# Fitting a minibinder to the sulfur reduction protein DsrE

The target is DsrE, a sulfur reduction protein from the Terrabacteria group, or possibly one domain of it. Its site is a largely hydrophobic patch of helices, strands and loops, bordered by positively charged side chains. The binder has 74 residues and meets this patch with two helices and the loop between them.

Target sequence: MKTLTMFLTTTPYAYENTHTAIQLARAALDKGYAVNLFASADGVHNFSRDQNPKGLPHASKEFAELMARGLRVELCGTCLNFRGIGADDFLPGAEPSSMKRLFGLMKLSDVFITLGS

Starting binder: SRRSEERFETFFFRLVQIVARYFGGRFSERVQEILERFVDGDMTPREFYRELKKQGFPEEDLSELLRAYEEIMQ

Predicted complex (target, then binder):
């Protein structure tokens, strides 16, 4: 089984990287890859719980569906702290993580892709 | 401060890009240890340079990392 890891650093609002991450994750899961996504910097906002009662960000719903299919999501803990984002503020199943964990994911991965600005 | 946080995030993204470009996935446990010690602050930038050079990282890429560190983190 091959492993894909994506490093995502951009907000869902300003860049196409979120769409790319969703499409790559979907395609890789369809092909039987293990798929990891590490969100850092503004990329952590892709995994916010809906704090706007008028609707979830479209990306959050798609990521939740992919996580139910086996996408593993790790969020940079330092970046969460910088932004005041607590455990109740992001999607269930997404886990706080660290830069050292990212290096471990890179080492384990057959394909590693950066999606940033 | 917000500016220090942005500089940290910018440098980290650049570090990951350069490491991924050269090592890709599946780098050695020794490379992983060097990276972890550097982000923990247990290693100076010059020590980091020397340790990665021992692992075969090209000197041009190492100089680029050191310049990026100085430009972004200063």
């Amino acid at each position: 089984m091959k492993t894909l890891t994506m490093f995502l650093t951009t907000t869902p609002y300003a860049y196409e990287n979120t769409h790319t991450a969703i499409q790559l994750a979907r395609a890789a899961l369809d092909k039987g890859y293990a798929v990891n996504l590490f969100a850092s910097a503004d990329g952590v906002h892709n995994f916010s719980r809906d704090q706007n009662p008028k609707g979830l960000p479209h990306a959050s719903k798609e990521f939740a569906e992919l996580m139910a299919r086996g996408l593993r999501v790790e969020l940079c803990g330092t970046c969460l702290n910088f932004r005041g984002i607590g455990a109740d503020d992001f999607l269930p199943g997404a886990e706080p993580s660290s830069m050292k964990r990212l290096f471990g994911l890179m080492k384990l991965s057959d394909v590693f892709i950066t999606l940033g600005s | 401060s917000r500016r220090s946080e942005e500089r940290f995030e910018t440098f980290f993204f650049r570090l990951v890009q350069i490491v991924a470009r050269y090592f890709g996935g599946r780098f050695s446990e020794r490379v992983q240890e060097i990276l972890e010690r550097f982000v923990d602050g247990d290693m100076t930038p010059r020590e980091f340079y020397r340790e990665l050079k021992k692992q075969g990282f090209p000197e041009e890429d190492l100089s680029e990392l050191l310049r990026a560190y100085e430009e972004i983190m200063q």

Structures and outcomes here are computed, not measured, so any effect on binding is at best an informed guess. Each step changes the binder and is compared with the baseline, the best design so far.

## The charged rim and the hydrophobic center

Problem: Step 1 is E36K, at a helix 2 glutamate lying against the target's Lys100. What does reversing the charge do?

Solution: The variant comes out far behind in the prediction, with no reliable placement on the target. Repulsion between the two lysines is a likely cause.

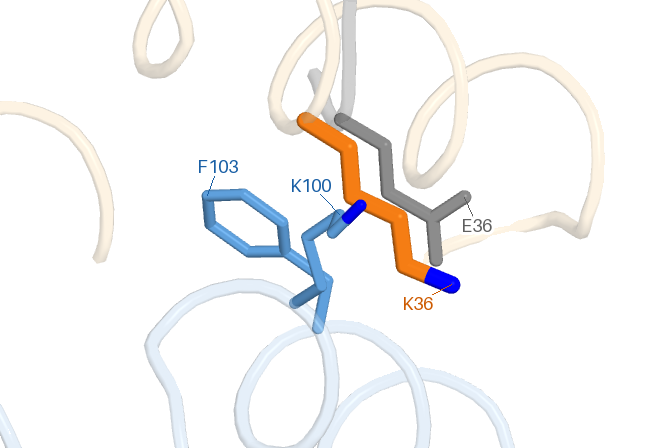
E36K laid onto the earlier pose near Lys100 and Phe103, with the old side chain gray, the new one orange and target residues blue. These views use one predicted model apiece and draw its polar contacts as dashes; the text counts only contacts that most of the models share.

Problem: Step 2 combines Q17N and F27Y. Gln17 in helix 1 touches the target's Thr114, and Phe27 in the loop covers its Phe103, Met106 and Lys107. How does this pair fare?

Solution: It comes out behind. Asn17 hydrogen-bonds to Thr114, but Tyr27 only grazes its three partners. A hydroxyl may suit that greasy surface poorly, though either change could be responsible.

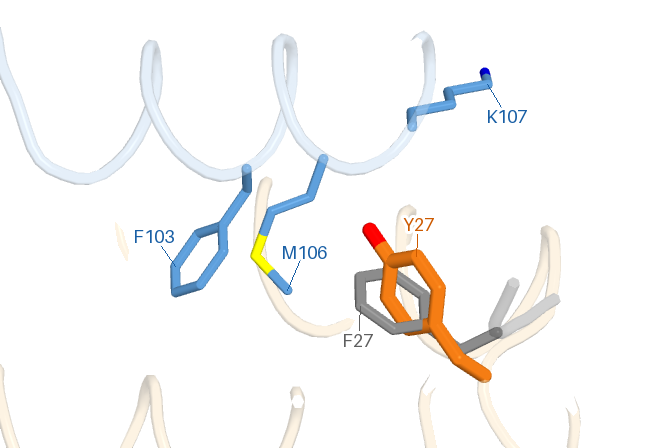
F27Y near the target's Phe103, Met106 and Lys107, with the old binder laid onto the new pose.

Problem: Step 3 makes E5V and A20F in helix 1, where Glu5 rests on the target's Phe82 and Ala20 on its Phe112. Does more hydrophobic surface help?

Solution: The prediction puts it behind. Both contacts survive and Phe20 also reaches the target's Met106, but the binder's Phe8 and Glu9 leave Phe82. The added bulk may nudge the helix.

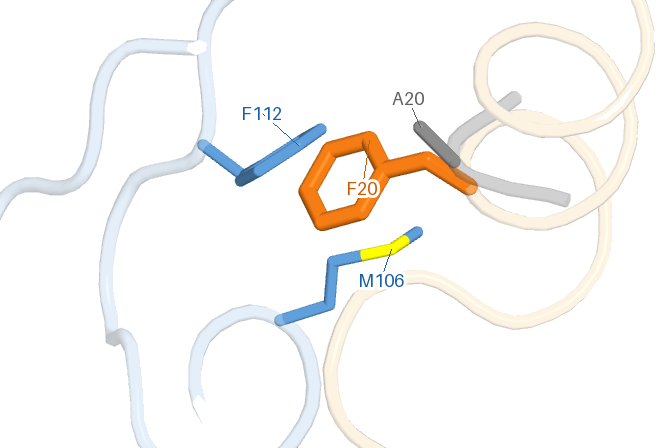
A20F beside the target's Met106 and Phe112.

Problem: What follows from F12S and D40P in step 4? Phe12 nestles among the target's Phe7, Met99, Leu102 and Phe103, while Asp40 forms a salt bridge with its Lys100.

Solution: This design falls far behind. Ser12 keeps only Met99, and Pro40 has no lasting contact. Lost burial, a lost charge pair and proline's strain on a helix could all contribute.

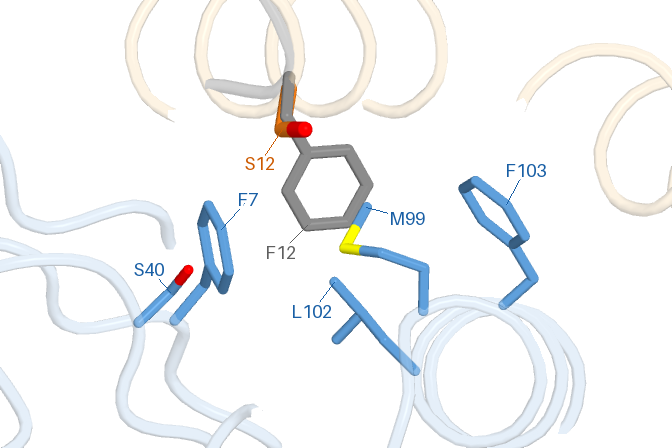
F12S among the target's Phe7, Ser40, Met99, Leu102 and Phe103.

## The start of helix 1 and the loop region

Problem: Step 5, S4L, replaces a helix 1 serine that has no steady partner on the target. Does leucine matter here?

Solution: The two designs come out about level, and the baseline stays. Leu4 finds no partner either, which probably explains the tie despite some shifted contacts elsewhere.

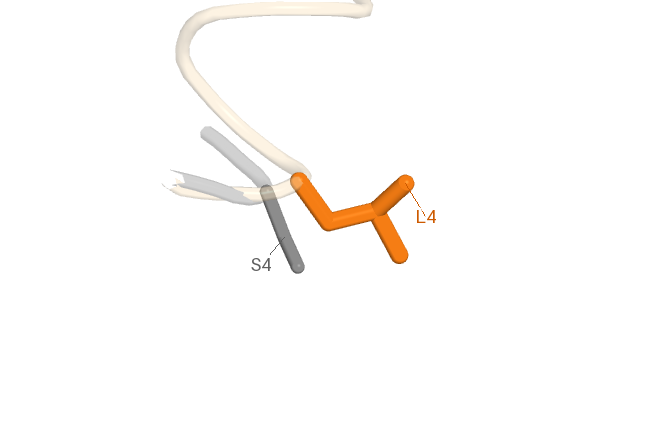
S4L, with no target residue close enough to draw.

Problem: In step 6, E29Y replaces a helix 2 glutamate that forms a salt bridge with the target's Lys107. What is the effect?

Solution: The prediction is roughly a draw, so the change is not kept. Tyr29 only brushes Lys107, while the binder's Phe23 gains the target's Asp110, Val111 and Phe112. The bridge seems dispensable, or the new packing offsets its loss.

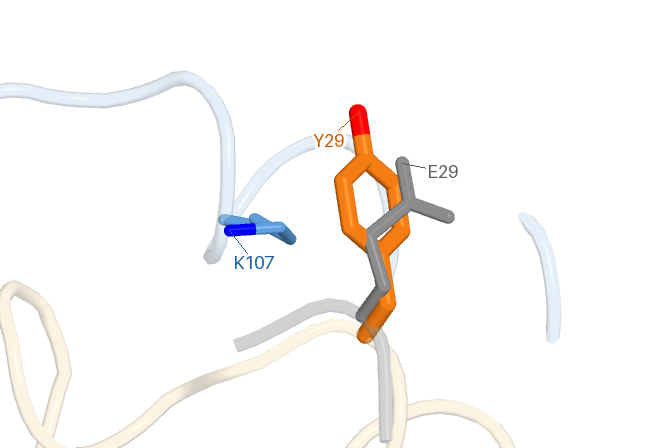
E29Y near the target's Lys107.

Problem: Step 7 pairs G25Q with E36A. Gly25 in the loop skims the target's Met106, Lys107 and Ser109, and Glu36 meets its Lys100. How do the replacements do?

Solution: They come out far behind. Ala36 still touches Lys100, but Gln25 holds nothing, and the binder's Arg26 loses its salt bridge to the target's Asp110. The loop may need glycine's flexibility, or position 36 a polar group.

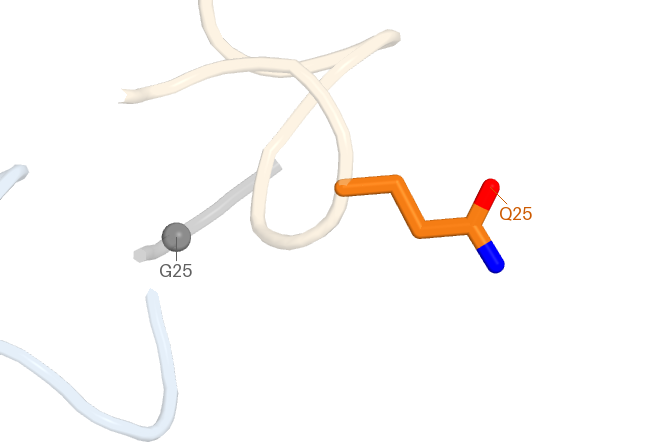
G25Q, with the old binder laid onto the new pose and no target residue close enough to draw.

Problem: Step 8 is R26A. Besides pairing with the target's Asp110, Arg26 makes backbone hydrogen bonds to its Met106 and Lys107. What happens with alanine?

Solution: The variant lands behind the baseline. Ala26 just grazes Met106, with the bridge and backbone bonds gone. Alanine could make those backbone bonds, so the arginine side chain probably helps position the loop.

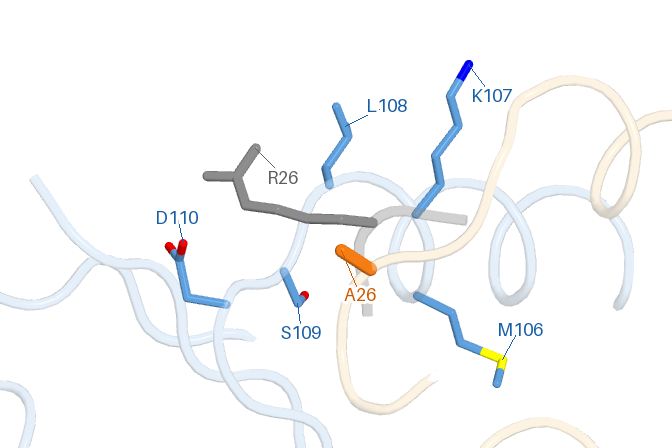
R26A beside the target's stretch from Met106 to Asp110.

Problem: Step 9, E5S, shortens the binder side chain resting on the target's Phe82. How does serine compare?

Solution: It comes out behind. Ser5 still touches Phe82, but the binder's Glu9 slips off that ring, and its Phe12 trades the target's Phe103 for Phe38. As with valine earlier, a shorter, uncharged residue may seat the helix less well.

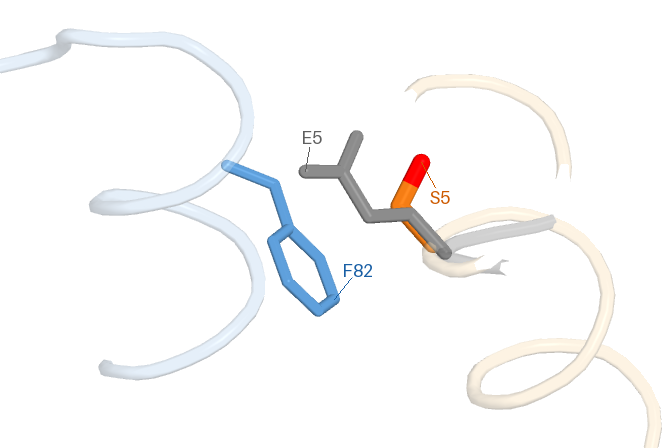
E5S next to the target's Phe82.

Problem: Step 10 joins R26A to L35F. Arg26 holds the target's Met106, Lys107 and Asp110, while Leu35 in helix 2 leans on its Phe103. Where does the combination land?

Solution: Far behind in the prediction, a larger drop than with R26A alone. Ala26 has no steady contact, and Phe35 scarcely meets Phe103. The ring probably adds a penalty of its own.

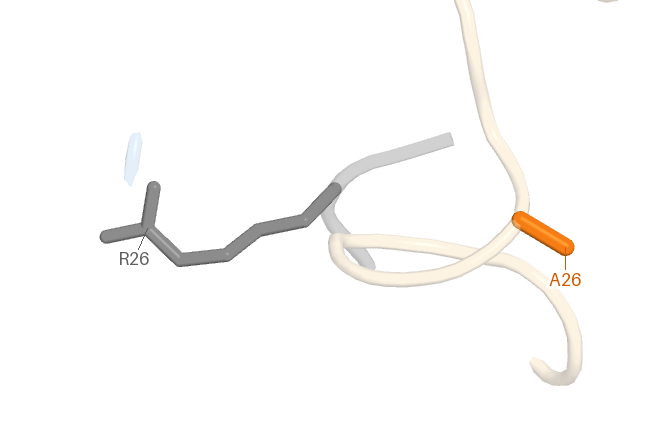
R26A, with the old binder laid onto the new pose and no target residue near enough to show.

## Where the helices meet the patch

Problem: What do V16W and E29T do in step 11? Val16 in helix 1 sits among the target's Phe7, Leu102, Met106 and Phe112, and Glu29 pairs with its Lys107.

Solution: They come out far behind, and the binder has no trustworthy pose. Since tyrosine is tolerated at 29, the likelier cause is tryptophan overfilling valine's space, though neither change is tested alone.

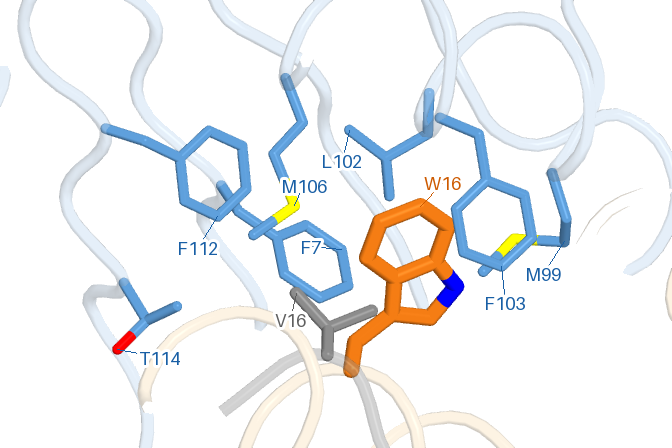
V16W amid target residues including Phe7, Leu102, Met106 and Phe112.

Problem: Step 12 makes E29A and E36P, replacing the helix 2 glutamates that face the target's Lys107 and Lys100. What is the result?

Solution: The baseline stays far ahead. Neither new residue keeps a steady contact, and the binder's Phe12 and Phe27 both leave the target's Phe103. Proline, lacking a backbone NH, may distort the helix.

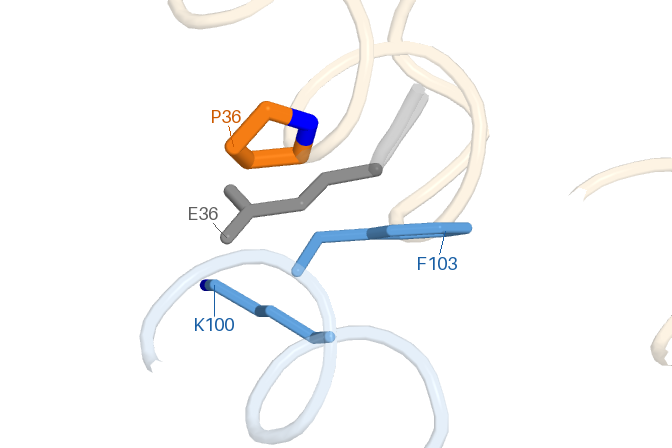
E36P near the target's Lys100 and Phe103.

Problem: Step 13 brings F8L and E36N. Phe8 in helix 1 touches the target's Phe82 and Met99, and Glu36 its Lys100. How do these smaller residues fare?

Solution: They come out ahead, and both enter the baseline. Leu8 keeps Phe82, Asn36 keeps Lys100, and the binder's Gln32 gains a hydrogen bond to the target's Lys107. Yet the binder's Phe12 loses the target's Phe7, Leu102 and Phe103, so the contacts do not clearly explain the gain, and neither change can claim it alone.

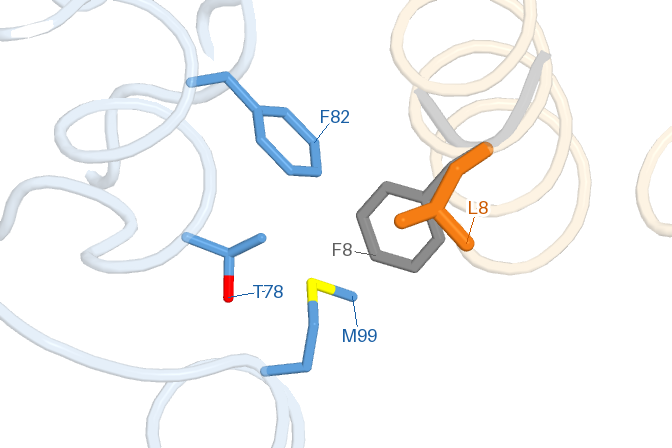
F8L beside the target's Thr78, Phe82 and Met99.

Problem: Step 14 makes L35F by itself, at the leucine against the target's Phe103. What does the ring do in this baseline?

Solution: It comes out far behind. Phe35 does meet Phe103, but the binder's Phe13 loses the target's Thr114. Together with step 10, this suggests that a rigid ring fits the space less well than leucine.

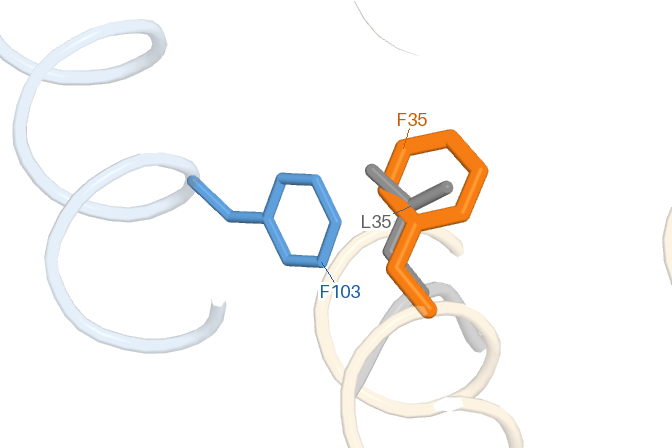
L35F against the target's Phe103.

Problem: Step 15 combines Q17L and N36V, at binder residues touching the target's Thr114 and Lys100 respectively. How do nonpolar side chains compare?

Solution: The prediction places them far behind. Both keep their partners, but the binder's Gln32 loses its hydrogen bond and its Phe13 leaves Thr114. These spots may prefer polar groups, and valine is also a poor helix former.

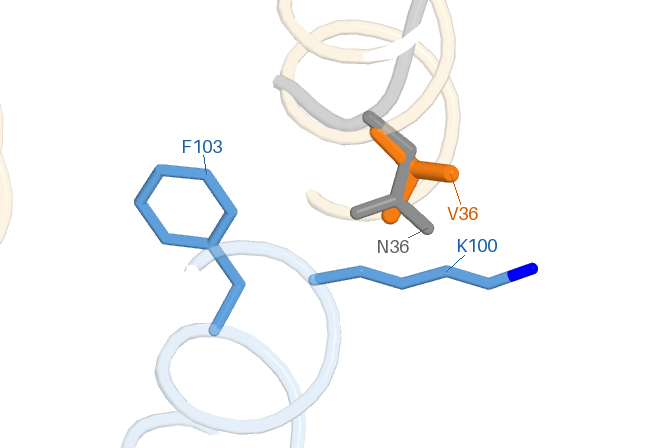
N36V near the target's Lys100 and Phe103.

Problem: Step 16 is A20N, at the alanine resting on the target's Phe112. What does an amide do here?

Solution: This variant comes out far behind. Asn20 hydrogen-bonds to the target's Thr114, and the binder adopts a different pose. As with phenylalanine earlier, the original fit may leave little room beyond a methyl group.

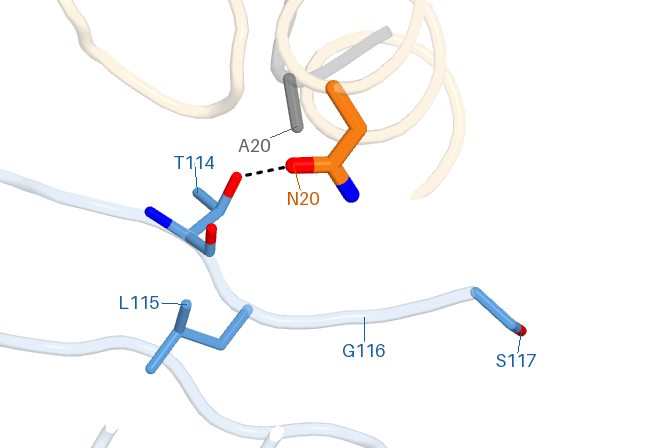
A20N near the target's Thr114 through Ser117, with the old binder laid onto the new pose.

## In and beside the loop

Problem: Step 17 is E29W. In this baseline, Glu29 only brushes the target's Lys107. What does tryptophan bring?

Solution: The design comes out behind. Trp29 finds no steady partner, the binder's Gln32 loses its bond to Lys107, and its Val16 leaves the target's Leu102. Tyrosine's earlier draw argues against size alone as the reason.

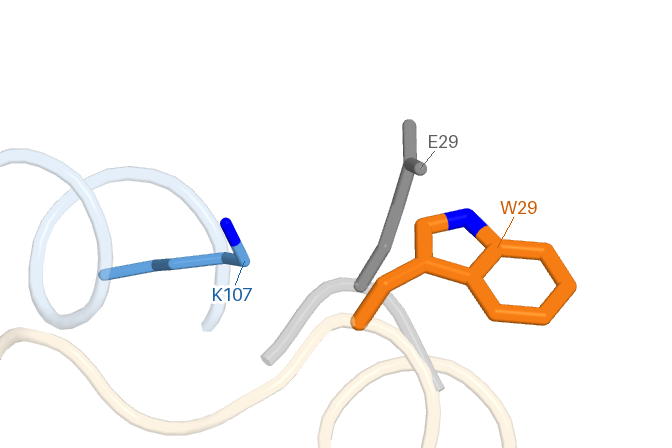
E29W near the target's Lys107.

Problem: Step 18, F23R, replaces a loop phenylalanine with no lasting target contact. How does arginine do?

Solution: It comes out ahead and joins the baseline. The contacts do not explain why: Arg23 has no steady partner either, the binder's Gln17 leaves the target's Thr114, and its Gln32 loses the hydrogen bond. Perhaps a charged residue suits this loop better than an unused hydrophobic ring.

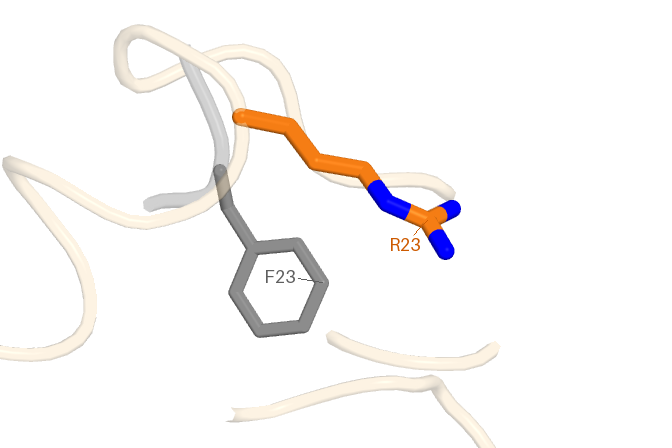
F23R, with no target residue close enough to draw.

## What DsrE wants from a binder

The best design carries F8L, F23R and E36N. It comes out far ahead of the start, with a confidently predicted interface.

Final binder: SRRSEERLETFFFRLVQIVARYRGGRFSERVQEILNRFVDGDMTPREFYRELKKQGFPEEDLSELLRAYEEIMQ

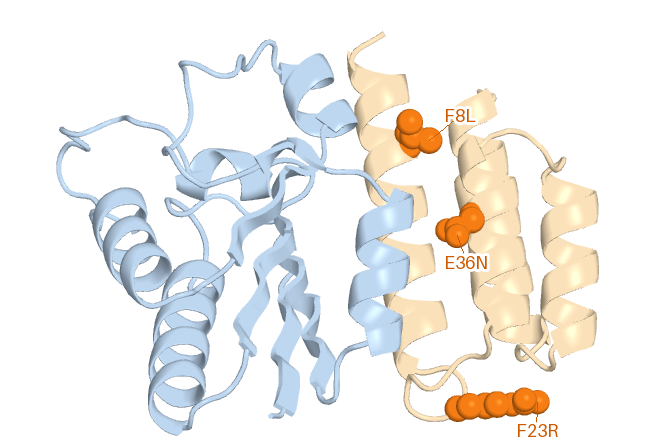
The whole final complex, with the target pale blue, the binder pale orange and the changed side chains as orange spheres.

The predictions favor a hydrophobic center with modestly sized side chains at its tight spots. On helix 1, Phe12 covers the target's Met99, Phe13 its Phe7, Thr9 and Gly116, and Val16, Val19 and Ala20 the surface formed by its Phe7, Met106 and Phe112. The binder's Glu5 and Leu8 rest on the target's Phe82. Farther along, Phe27 holds the target's Met106 and Lys107, while Leu35 and Val39 cover its Phe103.

At the rim, the favored design is acidic or polar. The binder's Glu9 pairs with the target's Arg83 and its Asp40 with Lys100. Asn36 also lies against that lysine, and Gln32 against the target's Lys107. The binder's loop fares better with arginine at 23 and, in the starting design, at 26.

Single changes argue against lysine at binder position 36, phenylalanine at 35, asparagine at 20, serine at 5 and tryptophan at 29. Paired changes add less certain warnings against tryptophan at 16, serine at 12, replacing Gly25 and proline in helix 2. A new contact alone is a poor guide, since both improvements in the prediction come with contacts lost.